Engineer: The target is a CatA-like O-acetyltransferase from Enterococcaceae. Its site combines helices, strands and loops, and our binder is a 68-residue minibinder.

The target sequence: MEFIKINLDTWNRKEHYEHFNALASCSFNVTEKIDITDLISFLKRNQINFYPAYLYLVSKSVNEIKELRMTILDGELGYYSVSNPSYTVFNKQENIFYSLVTEYNDDFELFLATYYQDNKLHKNSKRLSPQNKIGPNTINISSLPWVNFSAFDINLKYDDYLQPIITNGKYVVEQDFLIMPLSIRVNHSVTDGYHVGLFFERFKDNIRELIKNSYLTHR

The starting binder: SDEDDDPEEVEELLNDVLDVLAEIGFDENELDYVEWYQKDAPGGGFSKKELEEMLREAEEILEVLNRR

Backbone model:
């Protein structure tokens, strides 16, 4: 993992960054309904659980867009070369959440194996953050699997968190398709509507690529 | 939940919902969230009517998948 500094003198969004960075709170949230019928059919056919596949697809999409991995480190604006999903897990024995981070890998099967190893190691943690030595290069991923929302909004007390927060909701049948709400919250100092649109397009493209690549390699 | 609901019947409905969700591919974390709503209440604290709607919705999802 590497932190790549942005050269503000040559960066085409310097004026945008300086403008929005001066505002006390300038973040926005966009929700899109995503057709995941083919994804769910693929996962069920291959006996793959939804949540780790979802985490992979979000992480892959974020790792293709540097503006979604930007932060300030030691007073310097930059982005991580790779960011890893930080996601919630439920401790059923205590009725509380804890958070895990799983190392991202472009190899889907390796990502799944790492996810299951992490979850096995920390199962039923009573600590909010049971892992030691977690790097700062994370993607904040939330899940609300019992709510089919039209919109989702998270407000932070201090709007100096530059990385996105990504949340999915309950998918439902709409006209013979499985439709899932997917929300992304971004900080406008480093992210515009263009990057949000790109995230949704990459997410949908990555579903198609996952299905296509598995079919080719499995055969 | 509704106080007129039969607790044994709502618990059975919750289990039916969880079984269909597991067949669809919900993982342990997602299933634990559905059970968590009100852990010590019959049917997870959902009413009979809510569980019947959840079961119908889950079965519709499974039907879509089975046609593919």
């Amino acid at each position: 993992m590497e932190f790549i500094k942005i050269n503000l003198d040559t960066w085409n969004r310097k004026e945008h960054y300086e403008h929005f960075n001066a505002l006390a709170s300038c973040s926005f949230n966009v929700t899109e309904k995503i057709d995941i019928t083919d994804l769910i059919s693929f996962l069920k056919r291959n006996q793959i659980n939804f949540y780790p596949a979802y985490l992979y697809l979000v992480s892959k999409s974020v790792n293709e867009i540097k503006e979604l991995r930007m932060t300030i480190l030691d007073g310097e604006l930059g982005y991580y070369s790779v960011s890893n999903p930080s996601y919630t897990v439920f401790n059923k024995q205590e009725n509380i959440f804890y958070s895990l981070v799983t190392e991202y890998n472009d190899d889907f099967e390796l990502f799944l194996a790492t996810y299951y190893q992490d979850n096995k190691l920390h199962k039923n943690s009573k600590r909010l953050s049971p892992q030691n030595k977690i790097g700062p290069n994370t993607i904040n991923i939330s899940s609300l699997p019992w709510v089919n929302f039209s919109a989702f909004d998270i407000n932070l007390k201090y709007d100096d968190y530059l990385q996105p927060i990504i949340t999915n909701g309950k998918y439902v049948v709409e006209q013979d398709f499985l439709i899932m709400p997917l929300s992304i919250r971004v900080n406008h100092s480093v992210t515009d509507g263009y990057h949000v649109g790109l995230f949704f397009e990459r997410f949908k493209d990555n579903i198609r690529e996952l299905i296509k690549n598995s079919y080719l390699t499995h055969r | 939940s509704d106080e007129d609901d039969d607790p044994e019947e709502v618990e059975e409905l919750l289990n039916d919902v969880l079984d269909v969700l597991a067949e669809i591919g919900f993982d342990e974390n997602e299933l634990d969230y559905v059970e968590w709503y009100q852990k010590d209440a019959p049917g997870g604290g959902f009413s009979k009517k809510e569980l019947e709607e959840m079961l119908r919705e889950a079965e519709e999802i499974l039907e879509v998948l089975n046609r593919r």

How do we judge a substitution?

Analyst: Each candidate is compared with the template, the best design so far. Structures and outcomes alike come from computational predictions of the interface, not from measurements.

Engineer: What does R68K do, at the binder's C-terminus?

Analyst: It is predicted to leave binding about the same, so the template stays. R68 forms a salt bridge with target D176 and a hydrogen bond to its backbone. Lysine keeps the charge but finds no lasting partner, and binder Y33 loses contact with target F90.

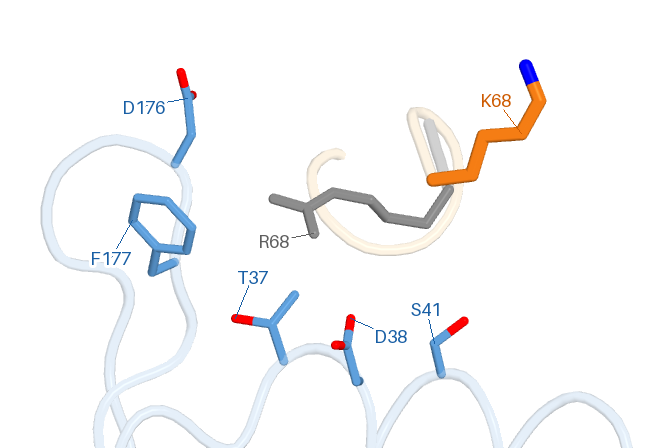
R68K near target T37, D38, S41, D176 and F177, with the old side chain gray, the new one orange and target residues blue. These views use one predicted model apiece and draw its polar contacts as dashes; only those that persist from model to model count as bonds in the text.

Engineer: And reversing that charge with R68D?

Analyst: Predicted binding is again essentially unchanged, and R68 stays. The same contacts disappear as with lysine, which suggests that this terminal salt bridge contributes little.

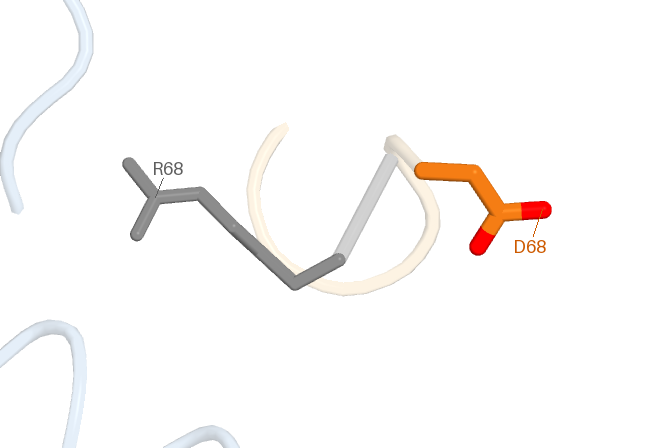
R68D, with the old binder laid onto the new pose and no target residue close enough to draw.

Engineer: What about D27T, in the loop before the binder's second helix?

Analyst: That is predicted to improve binding, and it becomes the template. Threonine still rests against target N49 but lacks aspartate's hydrogen bond to target Y115. Binder L21 and F26 now reach target W146, and binder G25 gains a backbone hydrogen bond to N49. Binder E28 loses its salt bridge with target K123, and binder Y33 its packing against target P145. A neutral, branched residue may seat the loop well enough to outweigh those losses.

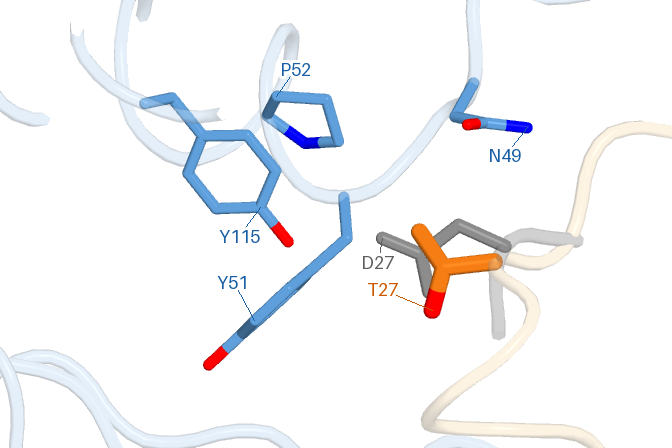
D27T beside target N49, Y51, P52 and Y115.

Engineer: How does Y33V fare, in the second helix?

Analyst: Binding is predicted to hold steady, so valine isn't adopted. It keeps tyrosine's contacts with target F90 and F97 but not W146. Binder D32 gains packing against F90, while binder W36 loses a hydrogen bond to target N95 and binder L62 leaves target K44. A smaller nonpolar group seems adequate on this aromatic patch.

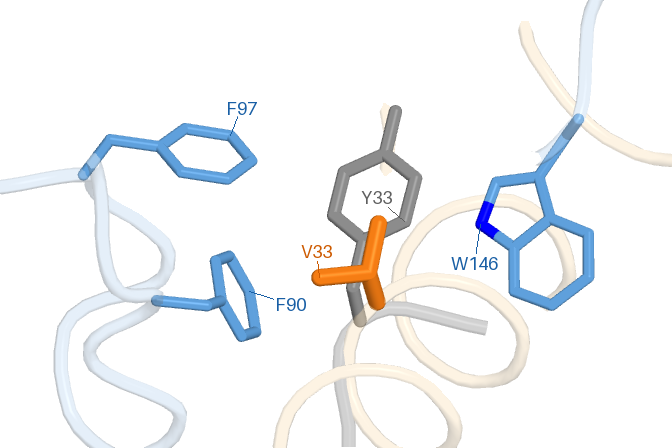
Y33V with target F90, F97 and W146.

Engineer: And its neighbor, D32H?

Analyst: It is predicted to impair binding severely. Aspartate lies against target K92 and forms a salt bridge with it, whereas the histidine candidate cannot be placed reliably. Losing the negative charge is a plausible cause, though there are no dependable new contacts to check.

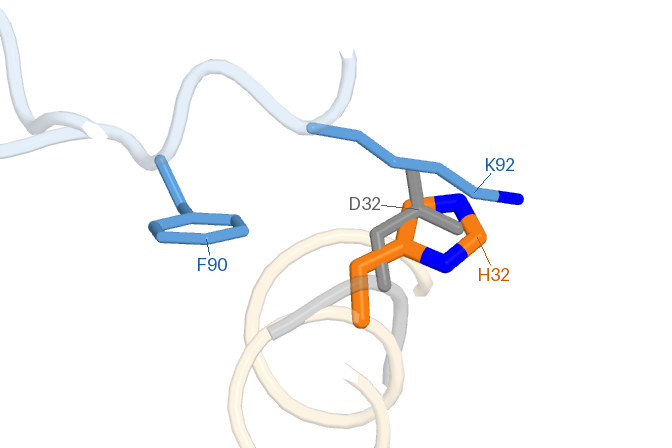
D32H near target F90 and K92.

Engineer: What happens with E30W, in the same helix?

Analyst: The substitution is predicted to diminish binding. Glutamate only grazes target Y51, P145 and W146. Tryptophan settles against P145, but binder G25 loses its hydrogen bonds to target N49 and F50, and binder F26 leaves W146. The bulky ring probably displaces the loop.

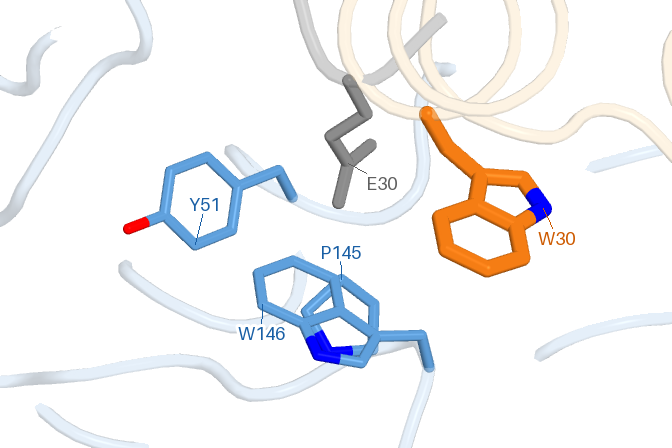
E30W beside target Y51, P145 and W146.

Engineer: What about I24T, in the first helix?

Analyst: This one is predicted to impair binding greatly. Isoleucine makes only light contact with target I40, K44 and Y171, yet threonine leaves the binder without a trustworthy placement. Those contacts hardly explain the loss; perhaps the larger nonpolar side chain supports the binder's own fold.

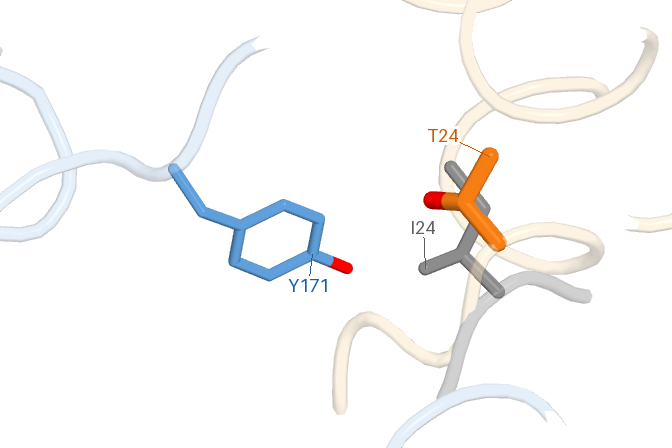
I24T near target Y171.

Engineer: Back at binder position 30, what does E30G do?

Analyst: Glycine is predicted to diminish binding sharply. It still skims target P145 and W146, and binder I24, F26 and T27 gain contacts with target Y171, P145 and Y51, respectively. However, binder L21 leaves W146, and the hydrogen bonds from binder G25 vanish, as with tryptophan. Both results suggest that glutamate helps hold the loop in position.

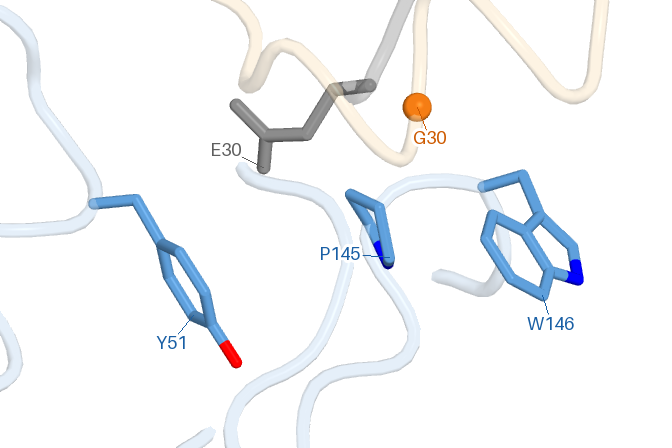
E30G with target Y51, P145 and W146.

Engineer: And Y33F, removing the hydroxyl?

Analyst: It is predicted to boost binding and joins D27T in the template. Both rings contact target F90, F97 and W146, so the contacts alone don't explain the gain. Shedding a polar group may suit this aromatic patch, a benefit that valine perhaps cancels by also giving up the ring.

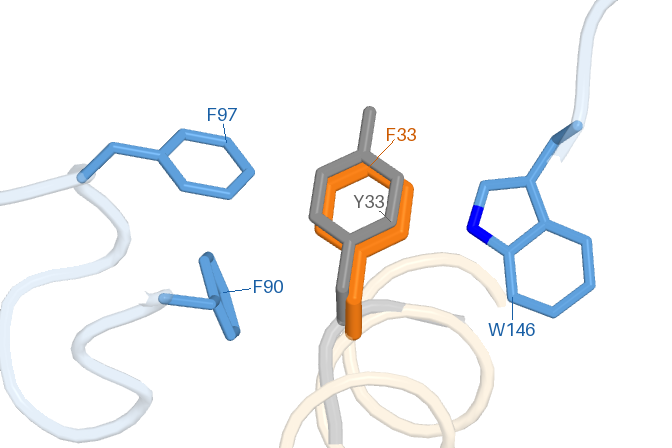
Y33F among target F90, F97 and W146.

Engineer: How about E60I, in the third helix?

Analyst: Isoleucine there is predicted to impair binding. Either side chain lies against target V173, and no contact change accounts for the difference. Glutamate may simply suit a partly exposed helical position better.

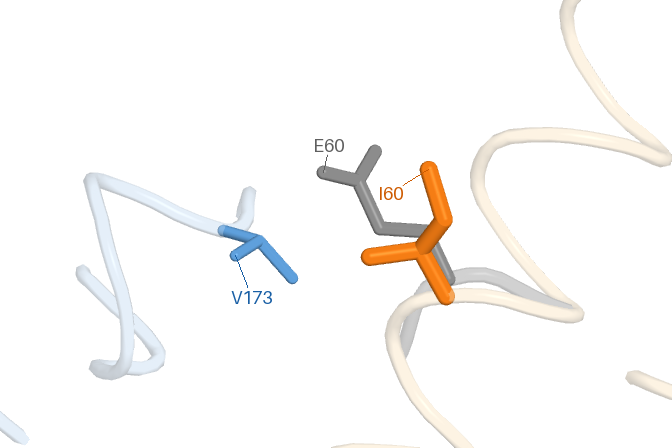
E60I beside target V173.

Engineer: What does E28S do, early in the second helix?

Analyst: It is predicted to diminish binding substantially. In this template glutamate only brushes target K123. Serine has no stable partner, and binder G25 loses its hydrogen bond to target N49. The negative charge might stabilize the start of the helix or attract K123 from a distance.

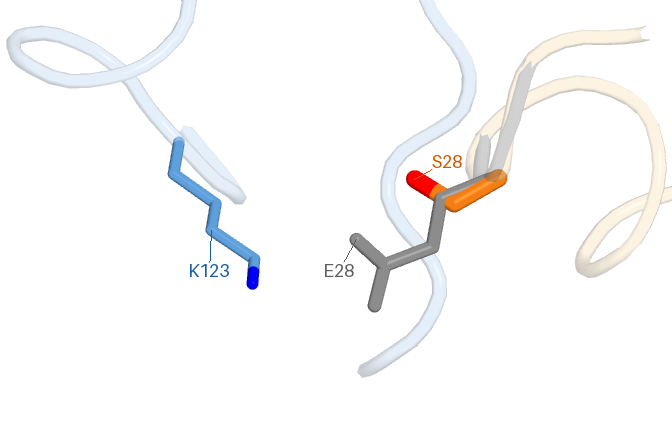
E28S near target K123.

Engineer: And N29S, one residue along?

Analyst: This candidate is predicted to improve binding, so it becomes the template. Serine keeps asparagine's hydrogen bond to the backbone of target F90 while giving up packing against target V89 and F90. The smaller side chain may make that bond with less crowding.

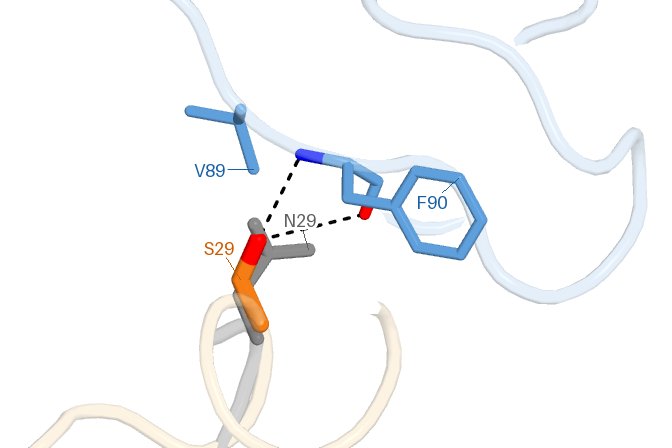
N29S with target V89 and F90.

Engineer: What about L65Y, late in the third helix?

Analyst: Tyrosine is predicted to impair binding heavily. Leucine nestles among target I40, S41, K44 and L178, and tyrosine keeps all but L178. Binder N66 gains a hydrogen bond to K44, but binder F26 loses its contacts with target N49 and Y171, and binder R68 its salt bridge with target D176. The ring may be too large, shifting the whole binder.

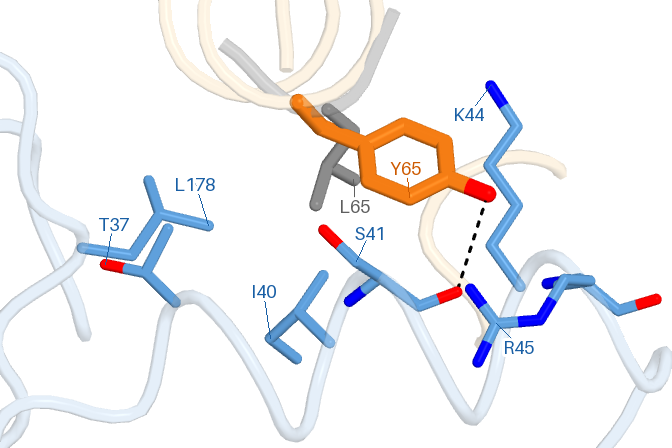
L65Y among target T37, I40, S41, K44, R45 and L178.

Engineer: How does G25Y fare, in the loop after the first helix?

Analyst: It is predicted to diminish binding drastically. Glycine's backbone hydrogen-bonds to target N49 and the backbone of target F50, while no convincing bound arrangement emerges with tyrosine. That close approach probably depends on glycine's small size or unusual backbone freedom.

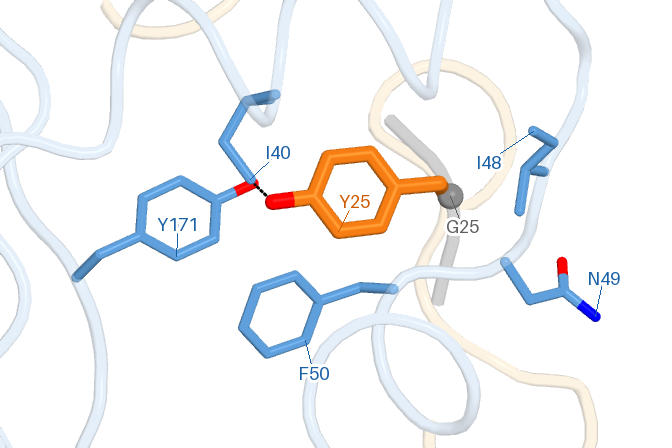
G25Y near target I40, I48, N49, F50 and Y171.

Engineer: And E28D, shortening that acidic side chain?

Analyst: No real change in binding is predicted, so E28 stays. Aspartate loses the faint contact with target K123, as serine does, but keeps the negative charge. The contrast suggests that charge matters more here than direct contact.

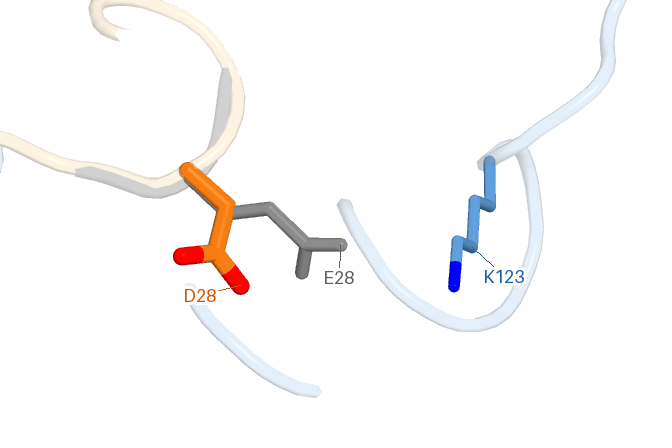
E28D near target K123.

Engineer: Which design ranks best overall?

Analyst: The candidate carrying D27T, N29S and Y33F, which together are predicted to boost binding greatly over the start, with a confidently modelled interface.

Its sequence: SDEDDDPEEVEELLNDVLDVLAEIGFTESELDFVEWYQKDAPGGGFSKKELEEMLREAEEILEVLNRR

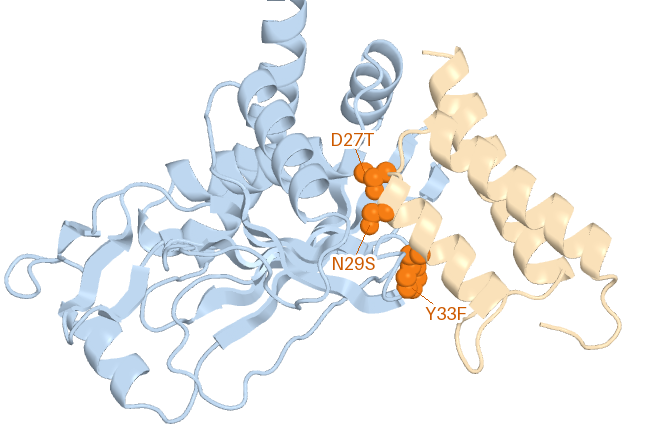
The whole final complex, with the target pale blue, the binder pale orange and side chains that differ from the start as orange spheres.

Engineer: So what does this target want from a binder?

Analyst: The predictions favor a closely seated binder loop: G25 hydrogen-bonding to target N49 and F50, aromatic F26 against target W146 and Y171, and neutral T27 beside N49. In the binder's second helix, they favor small, polar S29 at the backbone of target F90, acidic D32 opposite target K92, and nonpolar F33 on target F90, F97 and W146. In the third helix, aliphatic binder residues I61, V64 and L65 gather around target L178, though only L65 is varied here.

They also favor keeping binder I24, E30, E60 and an acid at position 28, despite their modest contacts, while position 68 tolerates either charge. They disfavor bulky rings at binder positions 25, 30 and 65, glycine at 30 and histidine at 32, and they caution against trading the loop's backbone hydrogen bonds for extra packing.